The target, a DNA-binding protein of the MmcQ/YjbR family or one domain of it: MKNRKEVIDYCMTFKDVYEDYPFHDENWTIMRCKDNKKIFACIFLRGDDIWVNIKASPEWIDFWRNAWSSVIPAYHMNKNHWNSLILNGVIPEQDIKRMIAESYDLVKPKGKQKSKRVTENR

The starting binder, a nanobody: QVQLVESGGGLVQPGRSLRLSCAASGYTISTEIMAWYRQAPGKQRELVASILNPGITNYADSVKGRFTISRDNGKNTVYLQMNSLKPEDTAVYYCNVVYKNYWGQGTQVTVSS

The predicted pose of the binder on its target:
Amino acid sequence: MKNRKEVIDYCMTFKDVYEDYPFHDENWTIMRCKDNKKIFACIFLRGDDIWVNIKASPEWIDFWRNAWSSVIPAYHMNKNHWNSLILNGVIPEQDIKRMIAESYDLVKPKGKQKSKRVTENR
Amino acid sequence: QVQLVESGGGLVQPGRSLRLSCAASGYTISTEIMAWYRQAPGKQRELVASILNPGITNYADSVKGRFTISRDNGKNTVYLQMNSLKPEDTAVYYCNVVYKNYWGQGTQVTVSS
């Protein structure tokens, strides 16, 4: 996963999301949840690479920074809550998808949806 | 059906070691991020250790240098080696497939004189 279209296409697999272009320069594609209008991904070209800003939980933000050299404290966003992913081939596609999906999950409306422990062995 | 089964807990004295196992069935964990969480009575569940592969692991500060997470993909199993145990390590320990909401029932670890 290296280009804007591939990232947008993956983001669009989530429910109730849309593209937004608030900066009029077309370089910044902002992926938002429809219900609360909150950002879960910012997609932009910087240098020769596509960058994606995503939200990460306090539990996982440093795990990802330590796992991949191309995962760094976010450009132009709160570094305590956001990472930048540099899509230069260093980060495996599966991990790019995991981090985007975590960001969506953190941002989407939560008042009625609660993760449940799944125990199938009884 | 997906099943995670933790084992290896028990009652031990401070300074001793335990090795926890989490065996998965009905789901292949070889490419997943695996984690150990713990929960003491009256406290929120906390992340203890996580592993993507042998070179990519992370630990809570309270357990660094004492605990080691590892995996055996051939046995579809994750381990937590717990050395130099302290009373504050007393908790129910759960394994988890990160981002998949698959959890075990937990295994009790009690560290007491």

The site consisted of target helix residues F63, W64, N66, A67, D95, R98, A101 and E102, and loop residues E59, W60, W68, K116 and R117. It offered an aromatic patch with charged side chains around it. Residues are numbered sequentially along each chain, not by an antibody scheme.

Every structure here, and every gain, loss or tie, was computed rather than measured. Each variant was made from the best design up to that point, called the parent, and compared with it.

The first swap was I33T in the binder's CDR1, where isoleucine lay against target W60, F63, W64 and R98. The variant's predicted engagement with the target faded sharply, and no reliable pose emerged. Threonine is smaller and more polar, so it probably covered the aromatic patch poorly.

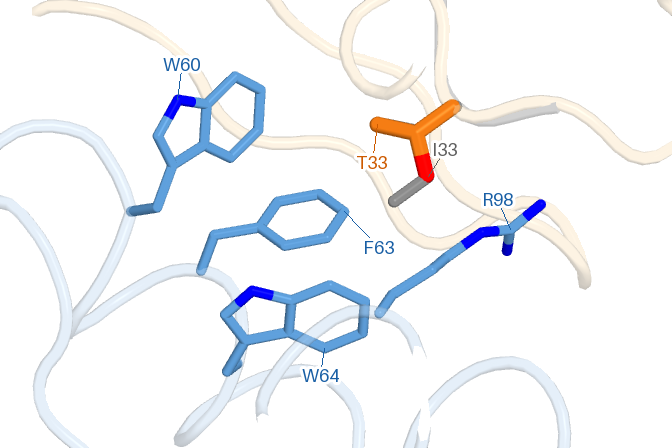
I33T laid onto the parent's pose near target W60, F63, W64 and R98, with the old side chain gray, the new one orange and target residues blue. Dashes in these pictures mark polar contacts in a single prediction; the text goes by what most predictions agree on, which may be fewer bonds.

I33D put a negative charge in place of the same isoleucine, within reach of target R98. According to the prediction, this variant bound far worse than the parent, and it could not be placed with confidence. Burying a carboxylate among rings strips away its water, a cost that the nearby arginine apparently could not repay.

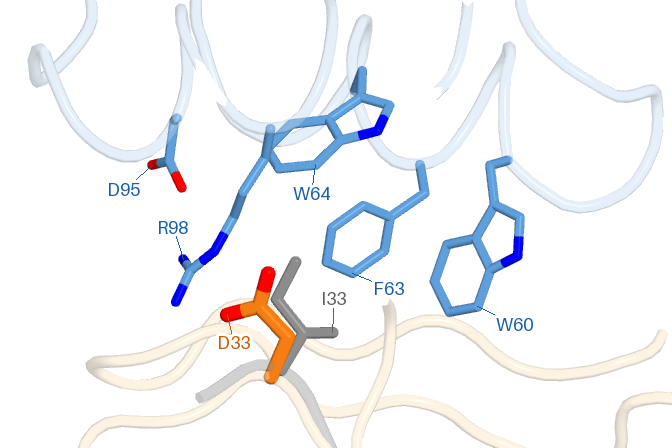
I33D laid onto the parent's pose, with target W60, F63, W64, D95 and R98.

N101H changed a CDR3 asparagine that only grazed target S115 and R117. Modelled binding was impaired. The histidine kept no stable contact with the target, and binder I56 lost touch with target W68. These small changes do not clearly explain the decline.

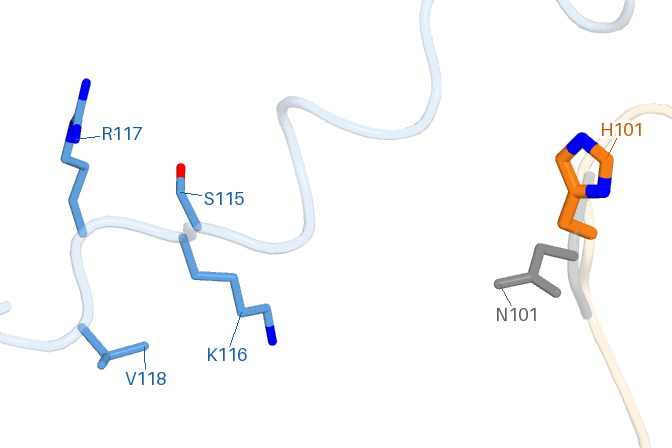
N101H beside target S115, K116, R117 and V118.

A35Y replaced a CDR1 alanine at the very edge of contact with target W60. The computed effect on binding was a large reduction, with no dependable pose. A tyrosine ring probably needed more room than this position offered.

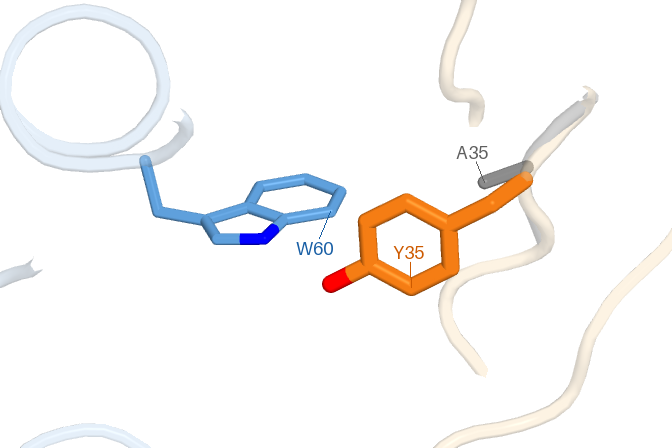
A35Y laid onto the parent's pose, next to target W60.

The next variant combined I33L, A35F, L52V and Y99F. Binder I33 sat on the aromatic patch, A35 skimmed target W60, and L52 in CDR2 brushed target F63, W68, D95 and R98. Binder Y99 in CDR3 lay along target W64, R98 and E102, hydrogen bonding to W64 and E102. Predicted engagement fell steeply, and the model found no convincing complex. Another ring at position 35 was a plausible culprit, though the swaps could not be separated.

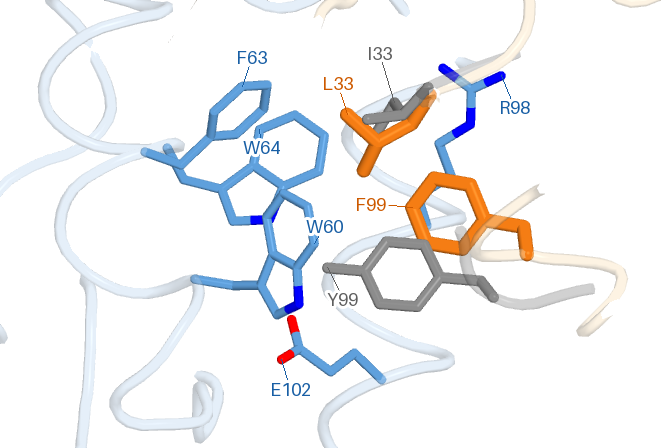
Y99F and I33L laid onto the parent's pose, with target W60, F63, W64, R98 and E102.

N58Y altered a CDR2 asparagine that rested on target F63. The variant was predicted to bind far worse than the parent, and its placement was uncertain. Adding a ring beside a target ring does not guarantee stacking, and this rigid side chain may not have fitted.

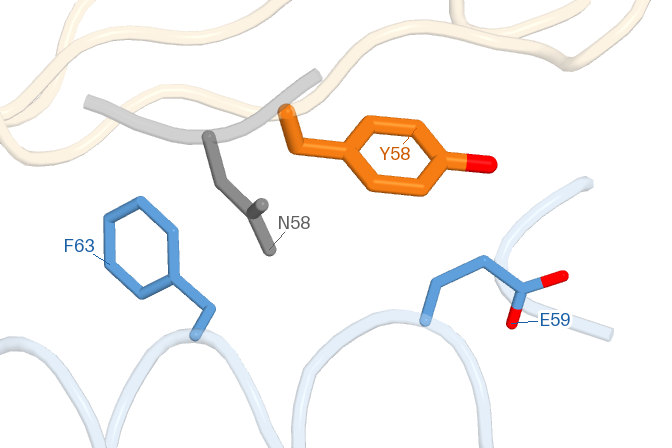
N58Y near target E59 and F63.

E32Q, A35N, I56N and N101M came together. In CDR1, E32 formed a salt bridge with target R98, while I56 in CDR2 covered target F63, A67 and W68. Binder A35 and N101 made only glancing contacts. Computed binding was severely impaired, leaving no trustworthy pose. Removing the charge pair and making position 56 polar could each have contributed.

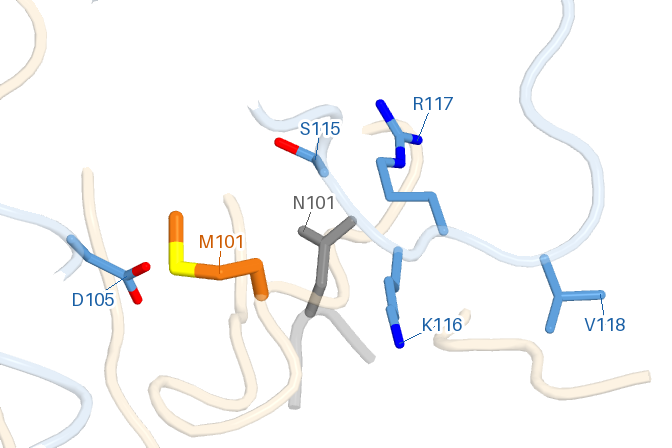
N101M with target D105, S115, K116, R117 and V118.

Another variant carried T31K, I33L, I56T and Y99W. The backbone of binder T31 hydrogen bonded to target R98, and the other three residues all touched the aromatic patch. The predicted effect was a large loss of binding, with no well-defined complex. A lysine near target R98, less hydrophobic surface at 56 and more bulk at 99 were all possible causes.

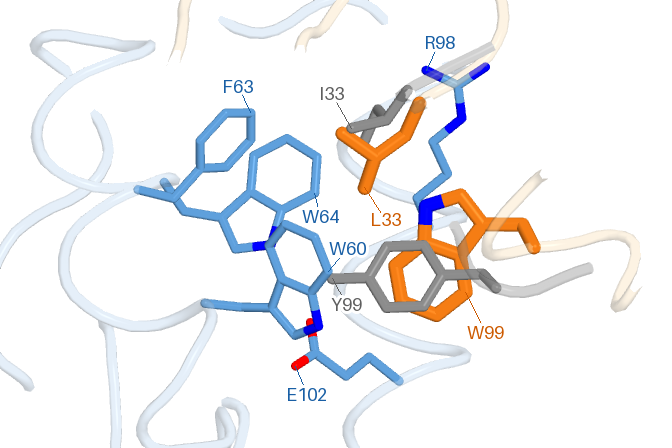
Y99W and I33L near target W60, F63, W64, R98 and E102.

I56Y changed only the isoleucine that covered target F63, A67 and W68. Predicted engagement intensified, and this variant became the parent. The tyrosine lay against target F63, N66 and A67 and hydrogen bonded to the backbone of F63. The pose shifted, so that binder framework residue Y37 met target E59 and hydrogen bonded to it, while binder I33 left target W60 and binder S50 left target F63. A broad ring probably suited this stretch of helix, although the repositioning may also have helped.

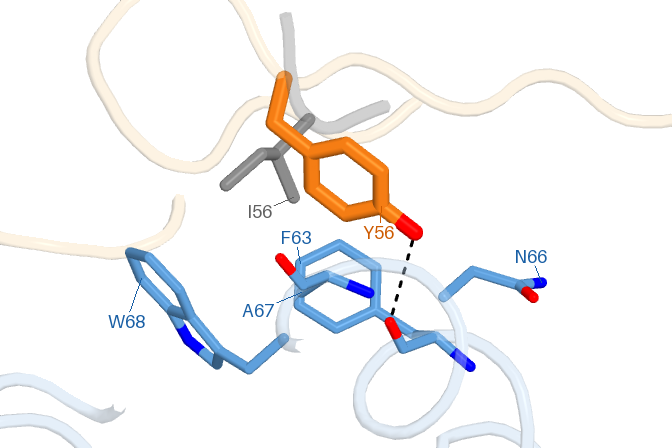
I56Y with target F63, N66, A67 and W68.

I33L, A35S, V98F and Y99L were then made together. In the new parent, binder I33 touched target F63, W64 and R98, binder V98 touched target W60, and binder A35 grazed it. Binder Y99 spanned target W60, W64, R98 and E102, with a hydrogen bond to W64. According to the prediction, the variant bound better than the parent, and all four swaps were carried forward.

The pose moved again. Binder F98 now covered the four target residues that Y99 had spanned, and L99 moved over to target A101 and E102. Binder L33 contacted target W60, F63 and W64, while S35 still only skimmed W60. Binder Y37 lost target E59, and Y56 lost its hydrogen bond. In effect, the CDR3 ring had moved one position along the loop, which may have improved the fit, but no single swap could be credited. I33L had also appeared in two losing variants, a reminder that a group's result says little about each member.

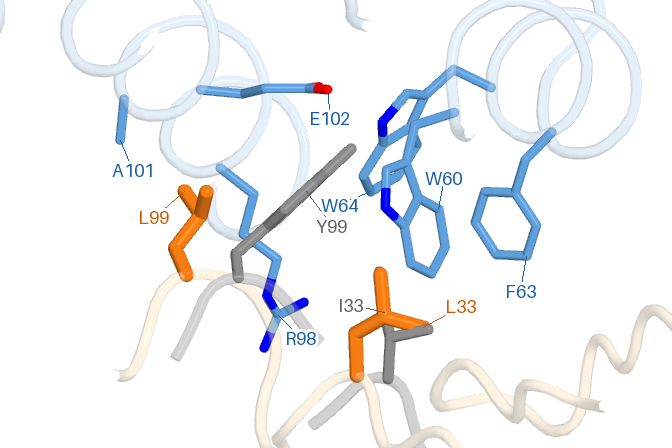
Y99L and I33L with target W60, F63, W64, R98, A101 and E102.

The following variant made the swaps L33F, S50G, L52T and Y56R. Binder L33 sat on target W60, F63 and W64, S50 on W60, L52 on F63, W64, W68 and D95, and Y56 on F63, N66 and A67. Modelled binding was badly impaired, and no credible pose was found. Reshaping so much of the surface facing the aromatic patch probably spoiled the fit.

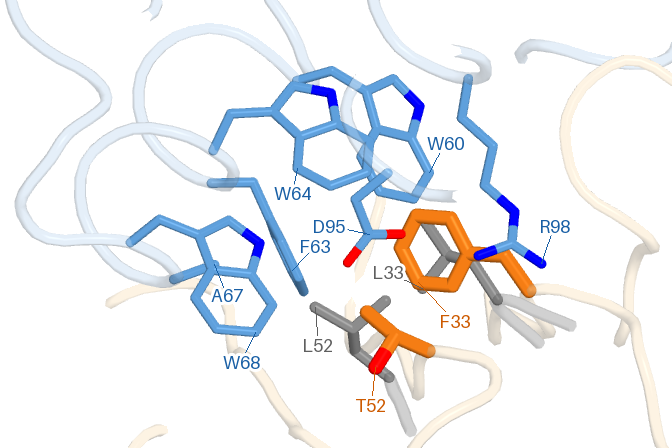
L33F and L52T laid onto the parent's pose, with target W60, F63, W64, W68 and R98 among the residues drawn.

S50N, Y56L, N58K and L99M replaced binder residues that touched, in turn, target W60, the F63, N66 and A67 stretch, F63 alone, and A101 with E102. The computed effect on binding was a large reduction. In a shifted pose, binder K58 gained a salt bridge to target D62, N50 added target F63, M99 added target D105, and S35 settled against target W60. However, binder L56 kept only target A67, L47 lost target W60, and L52 lost target F63. The new contacts apparently did not make up for the lost packing on the rings.

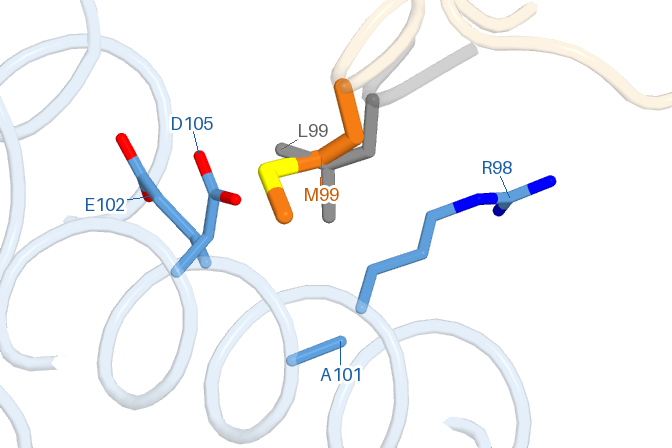
L99M with target R98, A101, E102 and D105.

N53S shortened a CDR2 residue that lightly brushed target D95. Predicted engagement remained about steady, and the parent was kept. The serine made no lasting target contact, suggesting that the asparagine had contributed little.

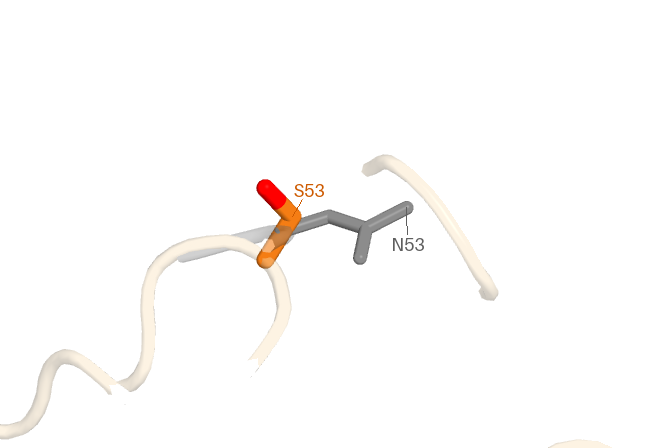
N53S, with no target residue close enough to be drawn.

N58R returned to the asparagine resting on target F63. The variant was predicted to bind better than the parent and took its place. With another shift in pose, the arginine lay against target W60 and F63 and hydrogen bonded to the backbone of E59, and binder Y37 regained its contact and hydrogen bond with E59. Arginine's flexible stem and flat, hydrogen-donating tip probably suited this spot. Tyrosine lacks that flexibility and lysine that flat tip, though both had been tried in different settings.

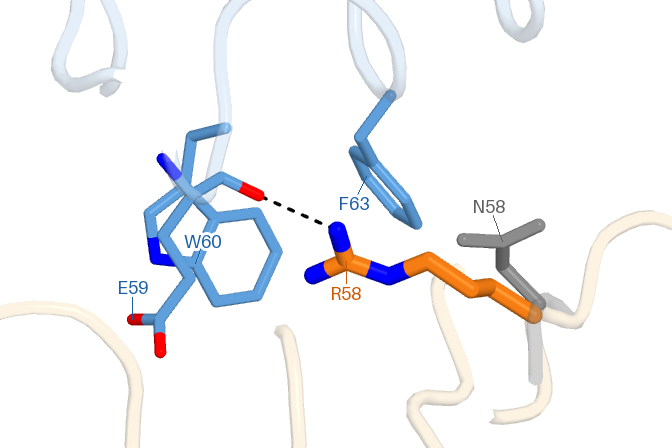
N58R with target E59, W60 and F63.

Y56F removed the hydroxyl from a tyrosine that, in this parent, hydrogen bonded to the backbone of target F63 and lay against F63, N66 and A67. Computed binding was essentially unchanged, so the tyrosine stayed. Phenylalanine kept all three packing contacts without the hydrogen bond, which suggests that the ring mattered more than the hydroxyl.

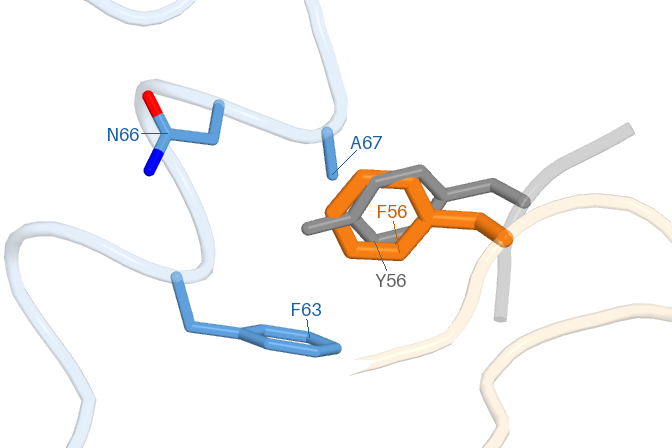
Y56F with target F63, N66 and A67.

S35R, Y56F, F98L and L99T were combined next. Binder S35 skimmed target W60, Y56 lay on the stretch around target F63, F98 covered target W60, W64, R98 and E102, and L99 touched target A101 and E102. The predicted effect was a steep drop in binding, with no reliable pose. Since Y56F alone had been neutral, the likelier causes were crowding at 35 and the smaller side chains in CDR3.

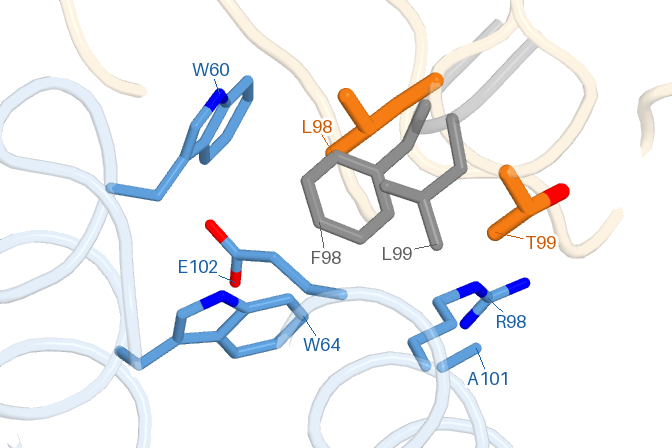
F98L and L99T laid onto the parent's pose, with target W60, W64, R98, A101 and E102.

The best design overall was the N58R variant, which carried I33L, A35S, I56Y, N58R, V98F and Y99L. It was predicted to bind far better than the starting nanobody, with a confidently modelled interface.

Its sequence: QVQLVESGGGLVQPGRSLRLSCAASGYTISTELMSWYRQAPGKQRELVASILNPGYTRYADSVKGRFTISRDNGKNTVYLQMNSLKPEDTAVYYCNVFLKNYWGQGTQVTVSS

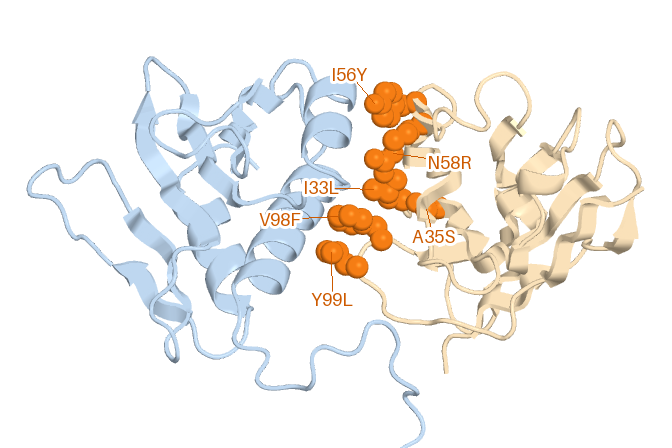
The whole final complex, with the target pale blue, the binder pale orange and side chains that differ from the start as orange spheres.

For this target, the predictions favored broad hydrophobic cover of W60, F63 and W64. In the best binder this came from aliphatic side chains at 33 and 52, a phenylalanine at 98, and a ring at 56, either tyrosine or phenylalanine. A leucine at 99 extended the contact to target A101 and E102. Polar contacts lined the edges: binder R58 and Y37 held target E59, while binder E32 and the backbone of T31 held target R98. The support was firmest for the ring at 56 and the arginine at 58, each of which improved predicted binding as a single swap.

The predictions disfavored small polar or acidic residues at binder position 33, tyrosine at 58 and histidine at 101. Position 35 appeared to need a small side chain, since every variant with something larger than serine there fared far worse, although only tyrosine was tried alone.